Designing a nanobody against a lamin tail domain protein

The target was a lamin tail domain-containing protein from Halobacteriales.

Target sequence: MTNDQERVHPTTLVLDEIHENPADRDAHHLNEEFVAFENDGPLPLAIGGWTVADESGAEYRFPKGTSLEAGERLVLRSGSGTDTDSTLYWSASEPVWANPGDTVVVRDAEGRVRIRESYNE

Starting nanobody, numbered sequentially rather than by an antibody scheme: QVQLQESGGGLVQAGGSLRLSCAASGTISSINKMGWYRQAPGKERELVASILSSGVINYADSVKGRFTISRDNAKNTVYLQMNSLKPEDTAVYYCAVRLERSTPYTYGKAYWGQGTQVTVSS

Predicted starting complex, target first:
Amino acid sequence: MTNDQERVHPTTLVLDEIHENPADRDAHHLNEEFVAFENDGPLPLAIGGWTVADESGAEYRFPKGTSLEAGERLVLRSGSGTDTDSTLYWSASEPVWANPGDTVVVRDAEGRVRIRESYNE
Amino acid sequence: QVQLQESGGGLVQAGGSLRLSCAASGTISSINKMGWYRQAPGKERELVASILSSGVINYADSVKGRFTISRDNAKNTVYLQMNSLKPEDTAVYYCAVRLERSTPYTYGKAYWGQGTQVTVSS
């Protein structure tokens, strides 16, 4: 039997931008490192409890109630700050997104993979 | 391979207007998102406005009511009408597009222009 949770399940959540910063590796510049998501579908998308992880298993969980209206963009910065409607903060103590590349894995609240994207361009 | 060329930037007095254009050329399938971003010196790049192929539009709060985005799909061109400009709108404005995904499992390719300078004097 194939493990259905590891297959990529369709979603309107897309990885719109990833900004890794290889020249800046200290805590003062963690917020220059981010991933941006967008809902490219026509309907609101609830993502509370979904998780974002790298290959090493560092994991961020979206707060309960997080949602994206159609076309809405949400930035997840690696450092610390106060969450707004458009920007969330991982509060990591070290860089999350490896250079020269990594894999972004997003799982829904049931653990099913919704995004698996590698970047190394 | 997609190339983007912005035009319409320049110097304008506060309260003035500018219209930016960005034409996409090259090997183009279908474009999902067309958008404008800006970056002021010492600031991070930020989304200004975007428009999806579905017609869904998003504006940064700072430009709502002053800026209007539109697209012409036949010409693969996106426009930004900027009215009531303020000195804080001074930035390099970048055009960006994201292509439609070929399957739900693939990454939609994104392309960026070189940017056009907008300077709003007081």

All structures and binding effects described here were predicted, and none were measured.

The first variant changed the binder's Tyr105 to Phe, and the computed effect on binding was negative. In the starting design, this CDR3 tyrosine rested against the target's Val8. Phenylalanine lacks only the hydroxyl, yet the variant could not be placed on the target with confidence, which that contact alone did not explain.

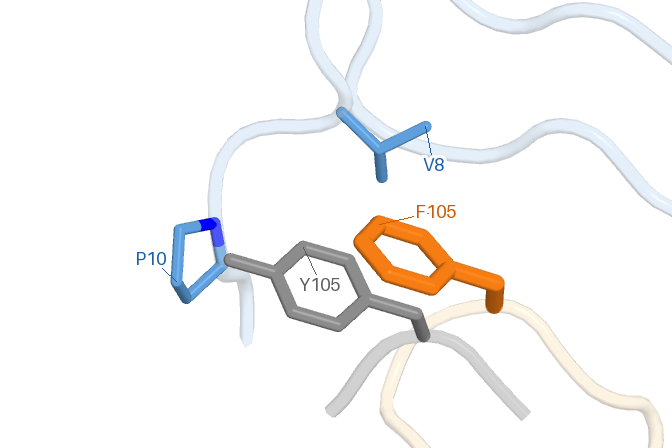
Tyr105 to Phe near the target's Val8 and Pro10, with the old side chain in gray, the new one in orange and target residues in blue. Each close-up shows one of several predicted models, with close polar atoms joined by dashes; some don't hold up in repeat predictions, and the text doesn't count them.

With Tyr107 to Met, also in CDR3, the nanobody was expected to bind more tightly. Tyrosine had touched the target's Leu15 and Glu117, whereas methionine lay against Val14 and Glu117 and added a backbone hydrogen bond to Glu117. A slimmer, flexible side chain may have let the loop settle closer. This variant became the parent, the design on which further substitutions were made.

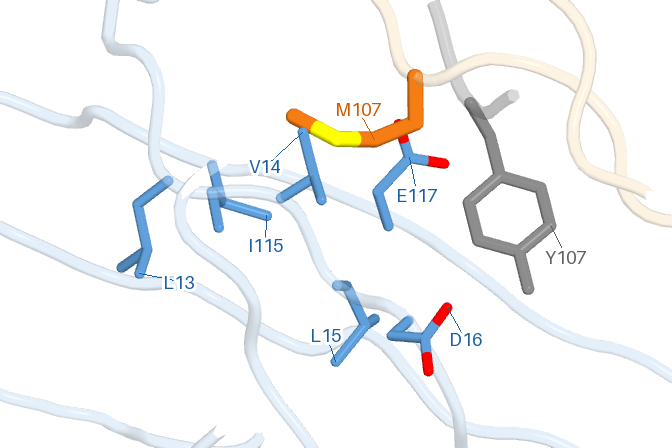
Tyr107 to Met beside the target's Val14, Leu15 and Glu117.

With Tyr105 to Phe and Met107 to Leu introduced together, predicted affinity fell sharply. In the parent, Tyr105 met the target's Val8 and Pro10, and Met107 met Val14 and Glu117, but the variant had no reliable binding mode. Branched leucine may have fitted less easily than methionine, although Phe105 had already been harmful alone, so leucine's share was unclear.

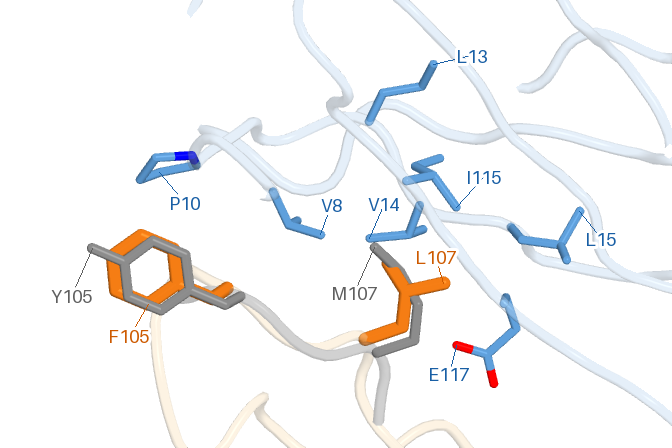
Tyr105 to Phe and Met107 to Leu, with the target's Val8, Pro10, Val14 and Glu117.

Under Arg101 to Tyr in CDR3, modelled binding was much worse. Arginine had formed a salt bridge with the target's Asp40, hydrogen-bonded to the backbone of Thr11 and leaned on Val14. Tyrosine has neither its charge nor its flexibility, which may be why no convincing complex emerged.

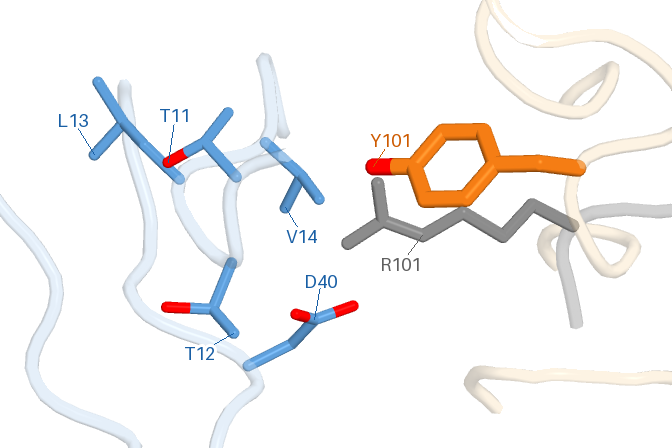
Arg101 to Tyr near the target's Thr11, Val14 and Asp40.

The Val56 to Ile variant looked like a far better binder than the parent in the predictions. In CDR2, valine had touched the target's Ala70 and Gly71, while isoleucine spanned Ala70 and Gly41, on separate loops. Its extra carbon plausibly filled space beside these small residues.

Elsewhere, the binder's Lys33, Leu52 and Asn58 gained packing against the target's Asp16, Asp40 and Gly71, respectively. The binder's Arg101 lost its bonds to Thr11 and Asp40 of the target, and the binder's Pro104 left the target's Pro10, so those contacts appeared dispensable in this setting. Ile56 was carried forward with Met107.

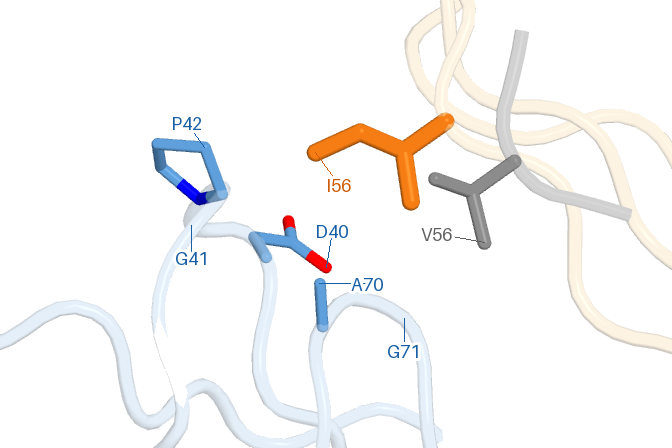
Val56 to Ile among the target's Gly41, Pro42, Ala70 and Gly71.

Computed against the new parent, Tyr105 to Trp together with Thr106 to Ile was positive for binding. Position 105 by now shared a backbone hydrogen bond with the target's Ser118, and tryptophan preserved it. Threonine had only grazed the target's Glu117 and Ser118, whereas isoleucine rested on Glu121, perhaps using that residue's nonpolar carbons. Neither substitution could be credited alone, and both joined the parent.

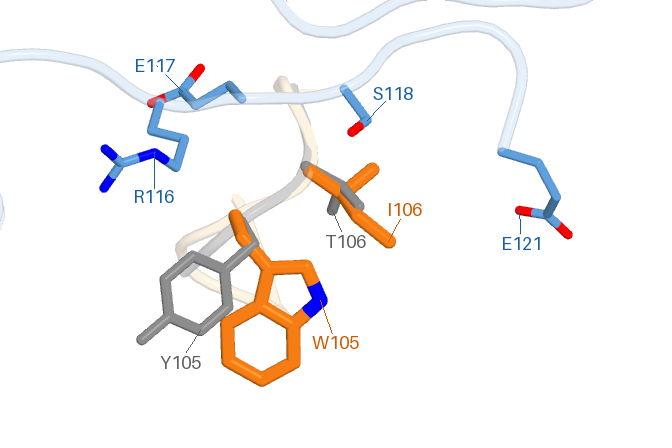
Tyr105 to Trp and Thr106 to Ile beside the target's Glu117, Ser118 and Glu121.

With Ile106 to Ser, the binder was expected to bind less tightly. Serine gave up the contact with the target's Glu121 and merely brushed Glu117. The binder's Trp105 also lost its hydrogen bond to the target's Ser118, while Lys33 and Arg101 lost packing against the target's Asp16 and Glu117, respectively. This suggested that a larger hydrophobic residue at 106 helped seat CDR3.

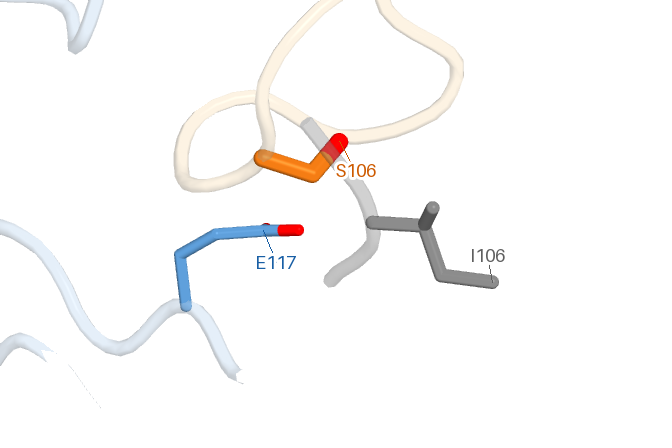
Ile106 to Ser near the target's Glu117, with the parent overlaid on the variant's pose.

When Lys33 to Asn was introduced in CDR1, computed affinity dropped steeply. Lysine had made salt bridges with the target's Asp16 and Glu38, despite lying near the positive Arg73. The shorter, neutral asparagine left the binder without a dependable placement, suggesting that attraction to the acids outweighed any repulsion from the arginine.

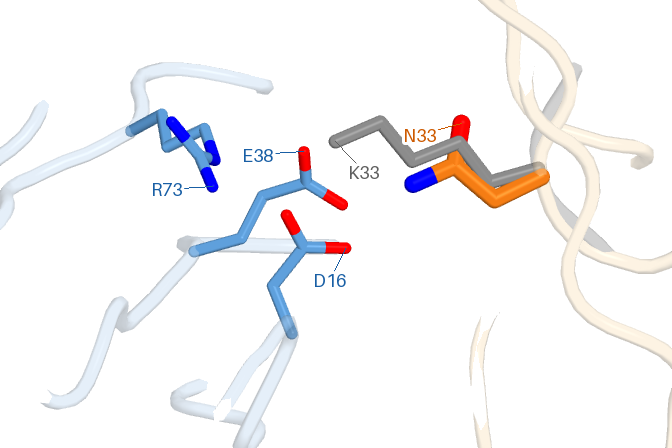
Lys33 to Asn, overlaid on the parent's pose, with the target's Asp16, Glu38 and Arg73.

Under Leu52 to Tyr in CDR2, predicted binding was far worse. Leucine had sat against the target's Asp40, and with tyrosine the binder's position became uncertain. The long, rigid side chain may have been too large for that space.

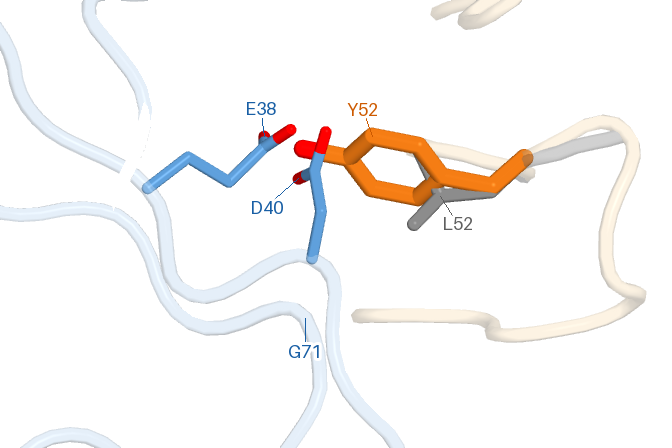
Leu52 to Tyr, overlaid on the parent's pose, near the target's Glu38, Asp40 and Gly71.

The Leu52 to Glu variant was modelled as a much worse binder than the parent. It put a negative charge where leucine had touched the target's Asp40, close to Glu38. Repulsion was a likely reason that no well-defined complex was found.

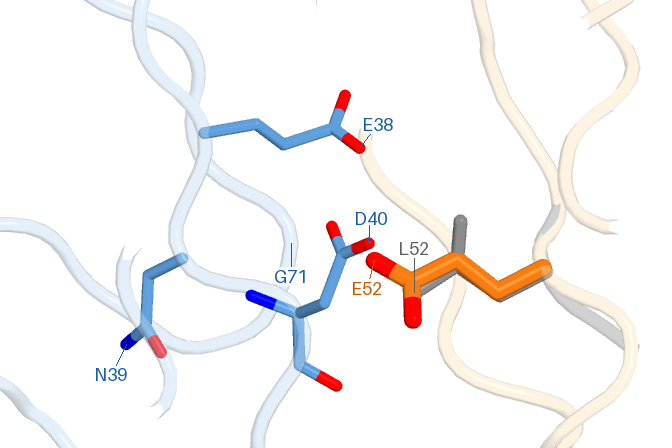
Leu52 to Glu, overlaid on the parent's pose, near the target's Glu38, Asn39 and Asp40.

For Asn58 to Leu in CDR2, the computed effect was strongly negative. Asparagine had lain against the target's Gly71 and hydrogen-bonded to its backbone. Leucine's side chain cannot make that bond, and it touched Glu72 instead. The framework's Glu44 lost its salt bridge to the target's Arg77, and the binder's Leu47 and Ile56 came away from the target's Arg73 and Pro42, respectively. The hydrogen bond may therefore have helped align the wider interface.

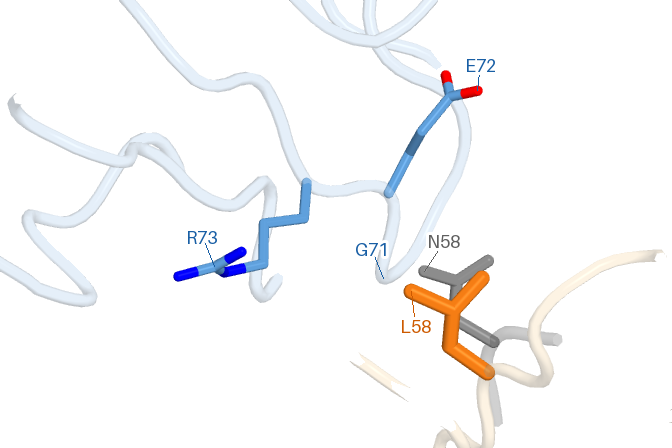
Asn58 to Leu beside the target's Gly71, Glu72 and Arg73.

With Leu52 to His, the nanobody was expected to bind less tightly. The binder shifted, and histidine traded leucine's contact with the target's Asp40 for packing against Gly71 and a hydrogen bond to its backbone. The binder's Asn32 switched its hydrogen bond with the target's Asp40 to that residue's backbone, and the binder's Lys33 lost packing against the target's Asp16. The framework's Glu44 left the target's Arg77 for His19, near the like-charged Glu20. Histidine's new bond apparently did not repay these rearrangements.

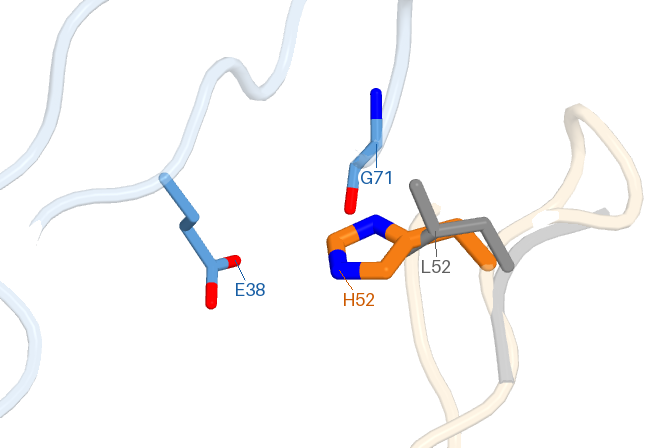
Leu52 to His near the target's Glu38 and Gly71, with the parent overlaid on the variant's pose.

With Arg98 to Asn introduced in CDR3, predicted affinity fell a long way. Arginine had formed salt bridges across the target's Asp16, Glu38 and Asp40. The variant had no trustworthy bound arrangement, probably because asparagine lacked the reach and charge to engage this acidic cluster.

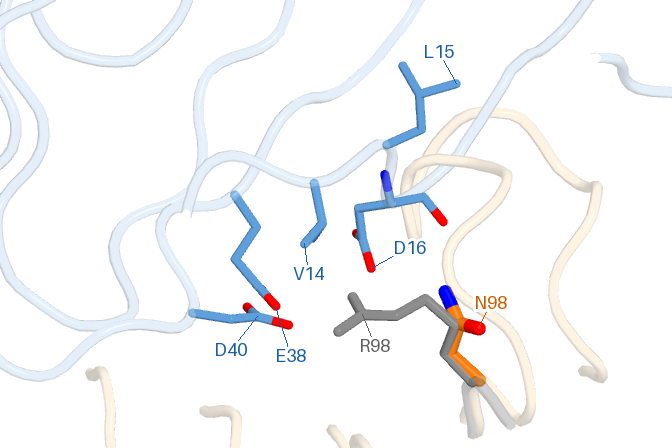
Arg98 to Asn, overlaid on the parent's pose, with the target's Asp16, Glu38 and Asp40.

Under Arg98 to His, modelled binding was much worse. Histidine is shorter than arginine and mostly uncharged at neutral pH, so it was presumably a poor replacement in the same salt bridges. Once again, the binder could not be reliably positioned.

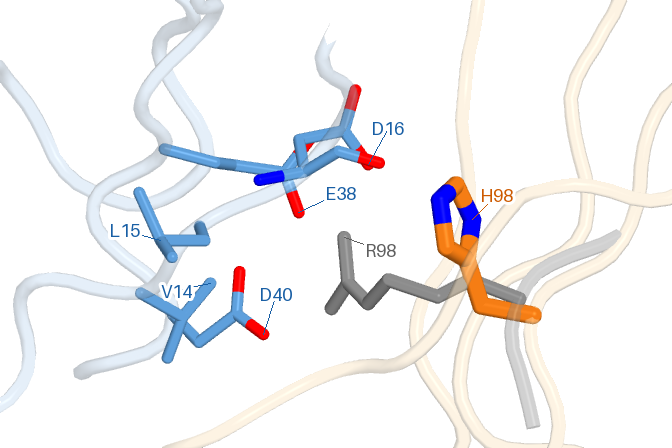
Arg98 to His, overlaid on the parent's pose, with the target's Asp16, Glu38 and Asp40.

The variant combining Ile56 to Val and Trp105 to Phe looked like a far worse binder than the parent in the predictions. Ile56 had covered the target's Gly41, Pro42 and Ala70, and Trp105 had paired with the backbone of the target's Ser118. No clear binding mode remained. Earlier variants had favored isoleucine over valine at 56 and disfavored phenylalanine at 105, so either or both could have contributed.

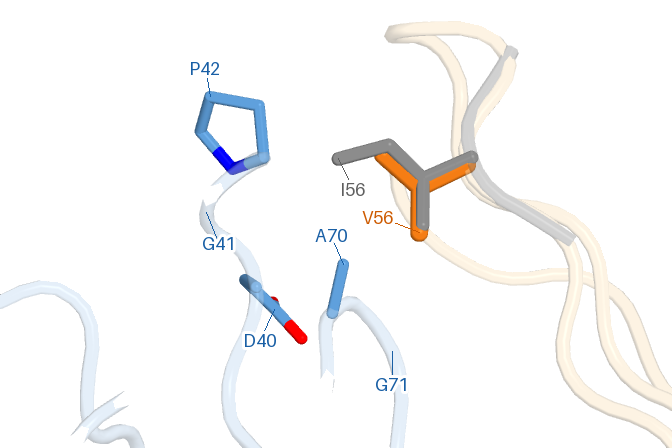
Ile56 to Val, overlaid on the parent's pose, among the target's Gly41, Pro42 and Ala70.

The best design carried Val56 to Ile, Tyr105 to Trp, Thr106 to Ile and Tyr107 to Met. It was predicted to bind far better than the starting nanobody, with a confidently modelled interface.

Final sequence: QVQLQESGGGLVQAGGSLRLSCAASGTISSINKMGWYRQAPGKERELVASILSSGIINYADSVKGRFTISRDNAKNTVYLQMNSLKPEDTAVYYCAVRLERSTPWIMGKAYWGQGTQVTVSS

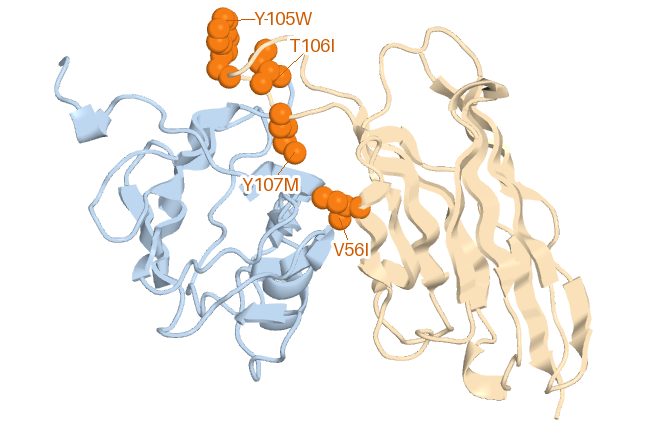
The whole final complex, with the target in pale blue, the binder in pale orange and side chains that differ from the start as orange spheres.

Against this target, the predictions favored long, positive side chains, the binder's Lys33 and Arg98, facing the acidic cluster of Asp16, Glu38 and Asp40. Around them, the binder's Glu44, Arg45 and Arg101 paired with the target's Arg77, Glu17 and Glu117, respectively, although the framework positions were never varied. In CDR2, the preferred residues were a medium-sized, uncharged leucine at 52, isoleucine at 56 to span the target's loops, and asparagine at 58 to hydrogen-bond with the backbone of its Gly71.

In CDR3, the predictions favored a hydrophobic stretch of Trp105, Ile106 and Met107, though tryptophan's own contribution was not isolated. Its backbone bonded to the target's Ser118, with isoleucine against Glu121 and the flexible methionine ending up among Leu15, Glu17, Ile18 and Tyr119. They argued against removing the positive charge at binder positions 33, 98 or 101, and against aromatic or acidic residues at 52, leucine at 58, phenylalanine at 105 and a small polar serine at 106.